Student: What is the starting design, and how does it sit on its target?

Tutor: It is a 91-residue helical minibinder against a DUF2059 domain-containing protein from Flavobacterium. All structures and binding effects here are predictions, not measurements.

Student: The target sequence is: MKKKLLIMSMLFGVFSFSNAQSIGDLTKSANSTASKAASAATNSFDVAGIANQVMGLLSPKLKLSESQKPLVNSLVNELLNKKKNILPTAVSDKAGYASKMTAIRDLFPAKMKKIIKPEQYTALLGLLPKSASSPSVLTKMLY

The starting binder is: QDEEIDERIEKVIEAIEEMIEVLEAMEFLIDDSEDEAIIEDLESFARMLIRFMMNNGGRLSPEIKRRILRKIRRIFRLVRRLMRRRRERNQ

This is the structural model for those sequences.
Amino acid sequence: MKKKLLIMSMLFGVFSFSNAQSIGDLTKSANSTASKAASAATNSFDVAGIANQVMGLLSPKLKLSESQKPLVNSLVNELLNKKKNILPTAVSDKAGYASKMTAIRDLFPAKMKKIIKPEQYTALLGLLPKSASSPSVLTKMLY
Amino acid sequence: QDEEIDERIEKVIEAIEEMIEVLEAMEFLIDDSEDEAIIEDLESFARMLIRFMMNNGGRLSPEIKRRILRKIRRIFRLVRRLMRRRRERNQ
Repeated sequence: MKKKLLIMSMLFGVFSFSNAQSIGDLTKSANSTASKAASAATNSFDVAGIANQVMGLLSPKLKLSESQKPLVNSLVNELLNKKKNILPTAVSDKAGYASKMTAIRDLFPAKMKKIIKPEQYTALLGLLPKSASSPSVLTKMLY
Repeated sequence: QDEEIDERIEKVIEAIEEMIEVLEAMEFLIDDSEDEAIIEDLESFARMLIRFMMNNGGRLSPEIKRRILRKIRRIFRLVRRLMRRRRERNQ
């Protein structure tokens, strides 16, 4: 509420400078902002920190054994490193980024199935985010 | 209204949608050392887009105006989410 009112107040304020905005300027600004967001996400992408968050979710929810934890952690780090390497292309090659992220989303349950027991795998399937907008720490790894 | 300008504005609407989709996909990844510039850019973009609508609205179809206004609302909601997370971390 207060943030919405603040933004509205800024919009009603007088701006002494403005471009007579051409359609080209709007497109450039949108593209520049998208590129900055992808760069910011790449710069902020903390493999170790996100791996810890993912393990903090998976270990208790799947009831991982002490022998399973290092194997799952290794897989989580592997996939996060793969994502880190492709994040810079999220805007410049959106289709390629989407394809590579689909591969990661398919690979994770397939490799987990080799590490965890069937009942743990069933629990894992219930935790998987369904979209990039899902509020799950797994979204950071899989979308 | 000018059909050529409607086509060019469709490309703008598509670019805005792509920007919003990227930001929505990335917002949980962006930490507070990186988010201030993004917030400033989004606010500046929203102002540019509103000024464009004020200056050119008579040349745009009602359908296009509604679509642009919906994008503006999504941008404001995104800015609000980013600012809320930033403020919570800085308290």

Tutor: The binder's first two helices lie along an alanine-rich target helix, from about I23 to S44, making mostly nonpolar contacts. In the loop between them, binder D31 hydrogen-bonds to target S44. Binder E21 and D41 form salt bridges with target K94 and K36, respectively.

Student: Binder R8 rests against target I23, F28 grazes target K140, and R59 has no steady contact. Hypothetically, would R8->G, F28->H and R59->Q make binding worse or better?

Tutor: Better, by prediction, so this variant becomes the parent sequence. H28 meets target T139 and Y143, hydrogen-bonding to the latter's backbone, while Q59 hydrogen-bonds to target N19. These bonds may outweigh G8's fading contact with I23, though no mutation is tested alone.

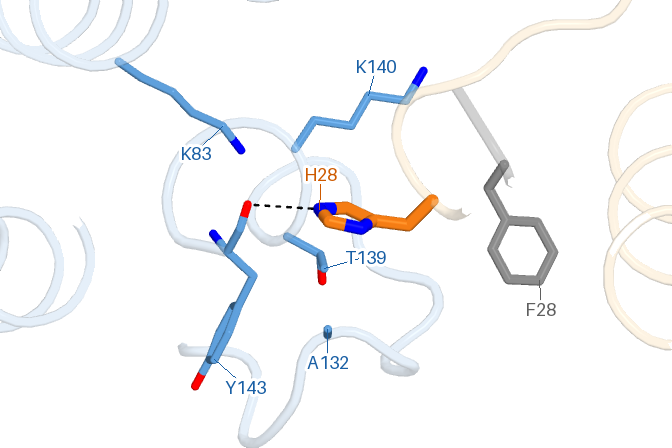
F28->H near target T139, K140 and Y143, with the old side chain gray, the new one orange and target residues blue. Throughout, dashed lines are the polar contacts of just the one model drawn; some don't hold up in repeat predictions, and the text doesn't count them.

Student: Binder L23 touches target A37, and L29 nestles among target A41, F45, K83, L87 and K140. Could L23->W with L29->D weaken the interaction?

Tutor: Yes, it likely does. W23 still touches A37, but D29 keeps only A41 and a salt bridge to K83. A carboxylate probably cannot replace leucine in that partly nonpolar pocket.

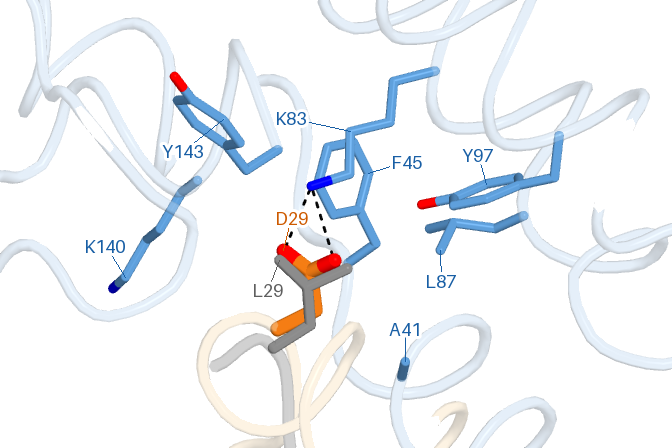
L29->D among target A41, F45, K83 and L87.

Student: Binder L42 contacts target T33, and binder F45 covers target L26, S29 and A30. Is binding better after L42->E and F45->R, or not?

Tutor: It is predicted to be far worse. No reliable bound arrangement emerges, plausibly because two charges land where nonpolar side chains were buried.

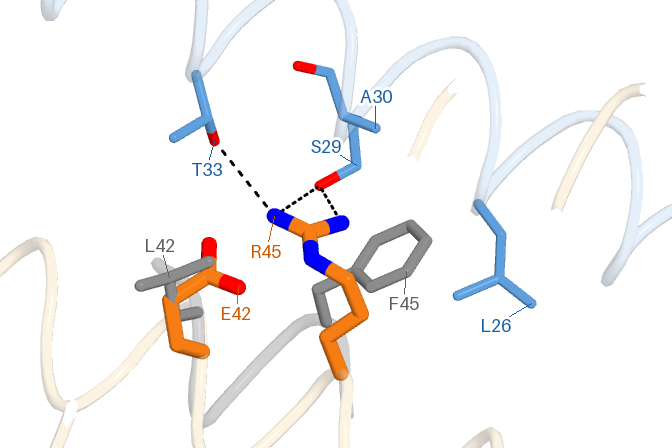
F45->R and L42->E beside target L26, S29, A30 and T33.

Student: Binder I9 leans on target I23, and A15 on target T27. Would I9->V with A15->H make binding worse or better?

Tutor: Far worse, in the model. V9 hardly reaches I23, H15 touches T27 and N31, and binder D31 loses a hydrogen bond to target S44. Weaker packing at position 9 may contribute, but the two effects cannot be separated.

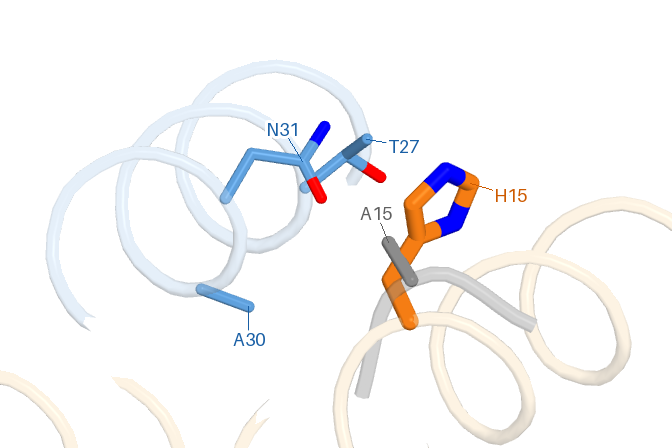
A15->H near target T27, A30 and N31.

Student: Binder H28 holds target T139 and Y143, and I38 lies against target K36 and A37. Could H28->V with I38->F weaken binding?

Tutor: Yes, that is the prediction. F38 keeps both partners, while V28 touches T139 and K140. Valine's side chain cannot hydrogen-bond to Y143, which may explain part of the loss.

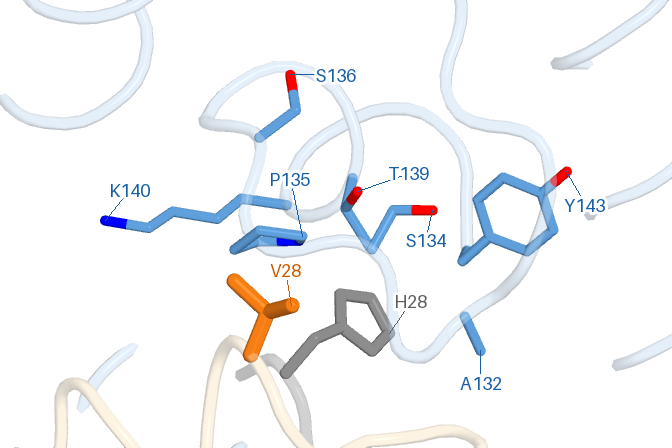
H28->V near target T139, K140 and Y143.

Student: Binder M19 contacts target A30 and T33, I38 contacts target K36 and A37, and R85 brushes target A132 and S133. Is binding better after M19->V, I38->D and R85->S?

Tutor: No, the computed result is far worse, with no trustworthy placement of the binder. Shortening one nonpolar side chain and charging another could both undermine the packing.

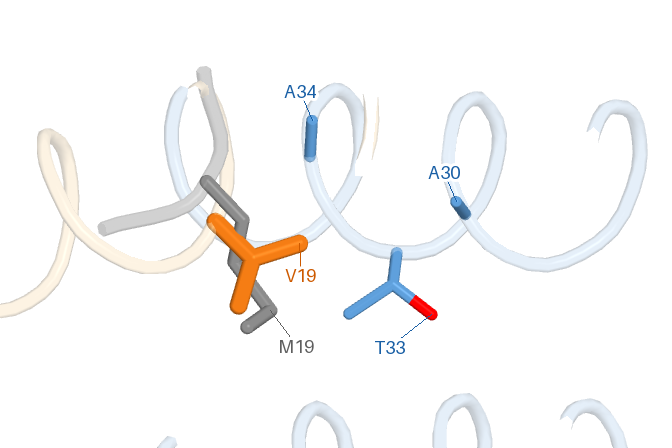
M19->V beside target A30, T33 and A34.

Student: Binder V12 touches target I23 and L26, while M26 reaches target A41, L87 and A90. Would V12->L with M26->V make binding worse or better?

Tutor: Better, as modelled, and both mutations join the parent sequence. L12 contacts L26 and T27, V26 settles on A37 and A41, and binder I38 gains target A40. The pair may fit the target helix more snugly.

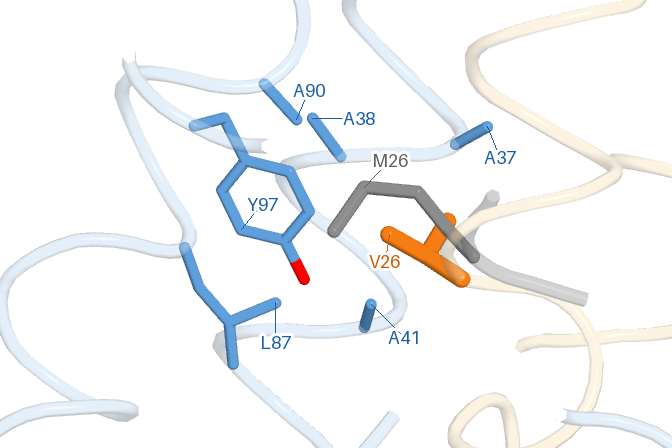
M26->V near target A37, A41, L87 and A90.

Student: Binder Q1 has no steady partner, V26 sits on target A37 and A41, and F45 on target L26, S29 and A30. Could Q1->E, V26->E and F45->Y weaken binding?

Tutor: Yes, a large loss is expected. E1 stays free, and Y45 keeps its contacts while adding a hydrogen bond to the backbone of L26. E26 retains only A41, and its charge against an alanine surface is a plausible culprit.

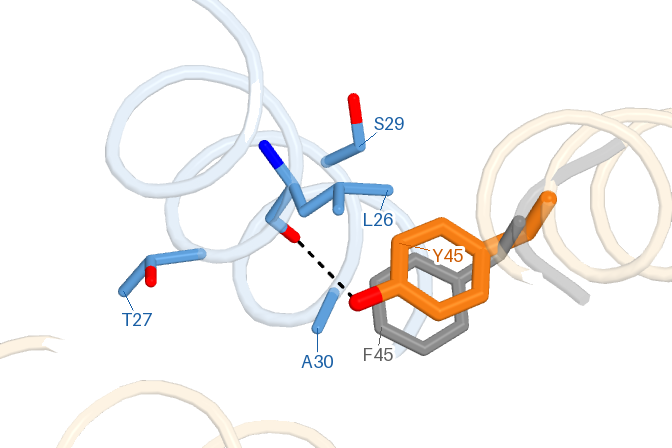
F45->Y beside target L26, S29 and A30.

Student: Binder V22 contacts target A34, A90 and V91, and F45 still covers that same patch. Is binding better after V22->T and F45->L?

Tutor: Predicted binding is about unchanged, so the parent sequence stays. T22 only skims its neighbors, and L45 keeps target L26 and A30. Threonine's valine-like shape and leucine's nonpolar character probably make these swaps tolerable.

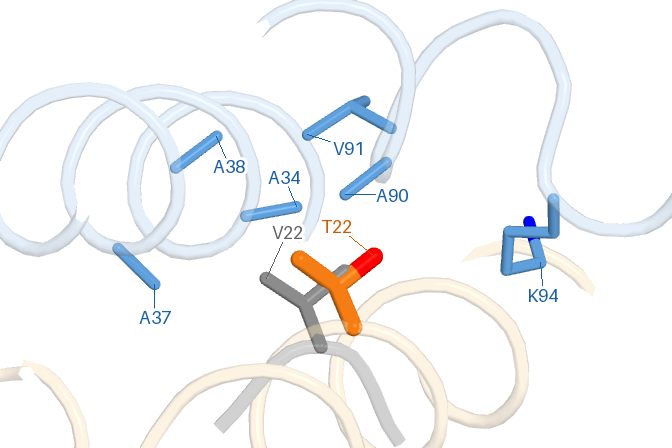
V22->T near target A34, A90 and V91.

Student: Binder E34 touches target A40, and I38 touches target K36, A37 and A40. Would E34->I with I38->E make binding worse or better?

Tutor: Far worse, by prediction. Neither new residue makes steady contact, the binder shifts, and its D31 lets go of target S44. Losing nonpolar packing at position 38 may unseat this end.

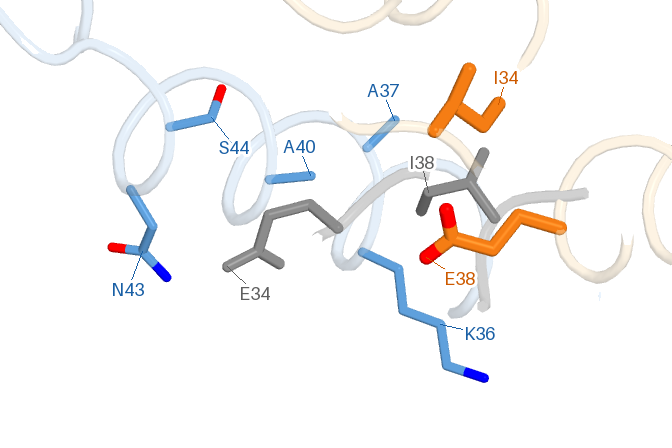
I38->E and E34->I near target K36, A37 and A40.

Student: Binder A15 now only grazes target T27, A30 and N31, and E18 rests on target K94. Could A15->H with E18->G weaken binding?

Tutor: Unlikely; it should strengthen it, and both mutations enter the parent sequence. H15 packs against T27 and N31, perhaps filling space alanine leaves empty, although G18 makes no steady contact and binder E21 loses its salt bridge. The earlier variant with H15 has a different parent and I9->V, so context seems to matter.

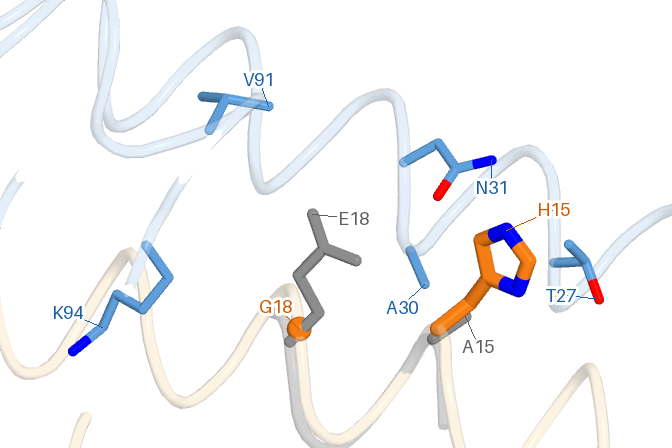
A15->H and E18->G near target T27, N31 and K94.

Student: Binder D2 has no steady contact, E34 meets target A40, and L42 meets target T33. Is binding better after D2->E, E34->R and L42->Y?

Tutor: No, it is modelled as far worse. E2 stays free, R34 adds target N43, and Y42 adds target A37, but binder L23, H28 and L29 each lose a contact. The bulkier side chains may disturb the fit.

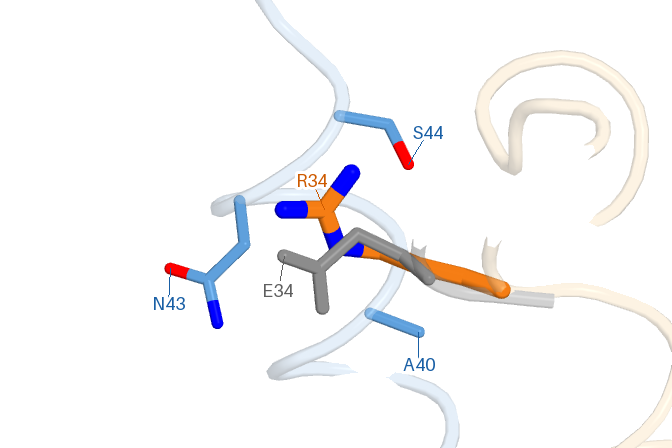
E34->R near target A40, N43 and S44.

Student: Binder I30 covers target A37, A40 and A41, L42 touches target T33, and M48 touches target L26. Would I30->M, L42->H and M48->S make binding worse or better?

Tutor: Worse, in the prediction. M30 and H42 keep their partners, but S48 hardly reaches L26, binder L49 loses it, and binder D41 loses its salt bridge. Thinner cover over L26 may be partly responsible.

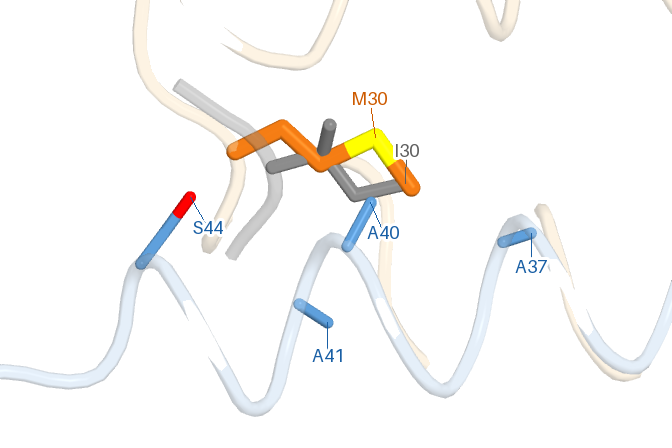
I30->M beside target A37, A40 and A41.

Student: The binder's own A37 and R67 have no steady target contacts. Could A37->S with R67->K weaken binding?

Tutor: Yes, the predicted loss is large. S37 hydrogen-bonds to target K36 and K67 stays free, while binder L29, I30 and D31 each lose a contact. These small changes do not readily explain such a drop.

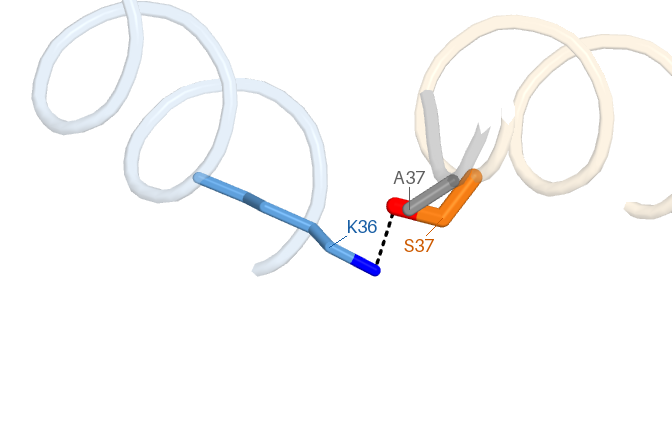
Binder A37->S beside target K36.

Student: Binder E88, like binder A37, has no steady partner. Is binding better after A37->S with E88->R?

Tutor: No, again it is computed to be far worse. S37 bonds to target K36, R88 stays free, and binder L29 and I30 lose contacts. The shared serine is the suspect, perhaps because it favors a helix less than alanine or displaces the nearby loop.

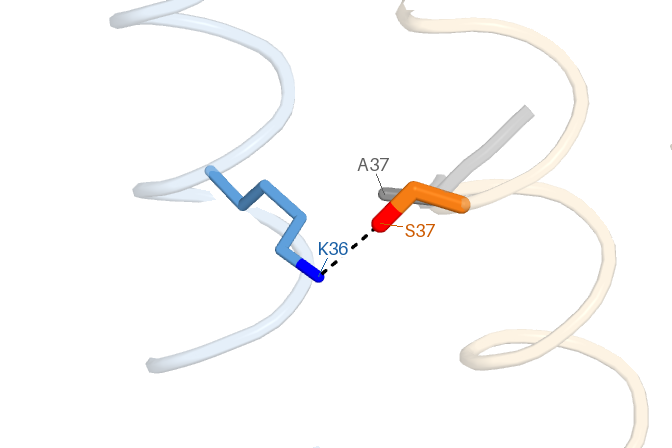
Binder A37->S next to target K36.

Student: Binder L23 touches target A37, and M48 touches target L26. Would L23->V with M48->R make binding worse or better?

Tutor: Neither, by prediction, so the parent sequence stands. V23 only brushes A37, while R48 keeps L26 and hydrogen-bonds to target S29. Arginine's long carbon stem may stand in for methionine.

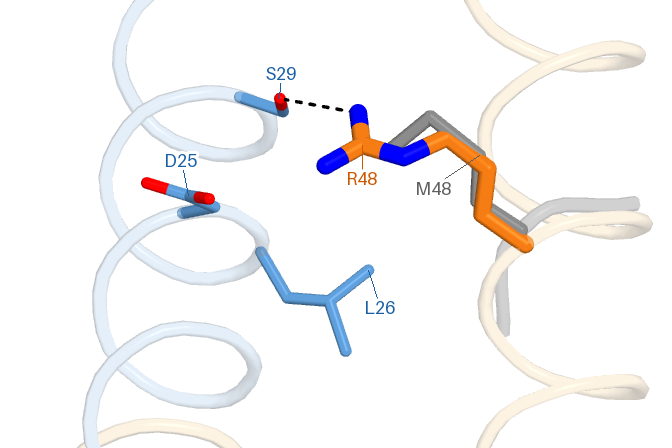
M48->R near target D25, L26 and S29.

Student: Which design is best overall?

Tutor: The one carrying R8->G, V12->L, A15->H, E18->G, M26->V, F28->H and R59->Q. It is predicted to bind far better than the start, with a confidently modelled interface.

Its sequence is: QDEEIDEGIEKLIEHIEGMIEVLEAVEHLIDDSEDEAIIEDLESFARMLIRFMMNNGGQLSPEIKRRILRKIRRIFRLVRRLMRRRRERNQ

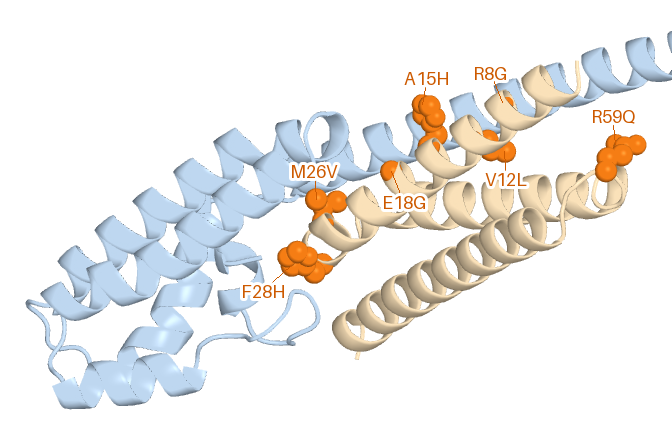
The final complex, with the target pale blue, the binder pale orange and side chains that differ from the start as orange spheres.

Student: What does this target want from a binder?

Tutor: The predictions favor nonpolar cover along its alanine-rich helix, though most evidence comes from combined mutations. Binder I9, L12, F45, L49 and F52 cover the stretch around target I23 and L26. Binder M19, V26, I30, I38 and L42 follow target A30 through A41, and L29 fills the pocket by target F45 and L87.

Around that strip, they favor polar partners: binder H28 for target Y143, D31 for target S44, D41 for target K36 and, depending on context, H15 beside target T27 and N31. Binder positions 22, 23 and 48 allow some variation, and 45 tolerates leucine.

They argue against acidic residues at binder positions 26, 29, 38 and 42, arginine at 45, and serine at 37. A new hydrogen bond or salt bridge is not enough when the surrounding packing suffers.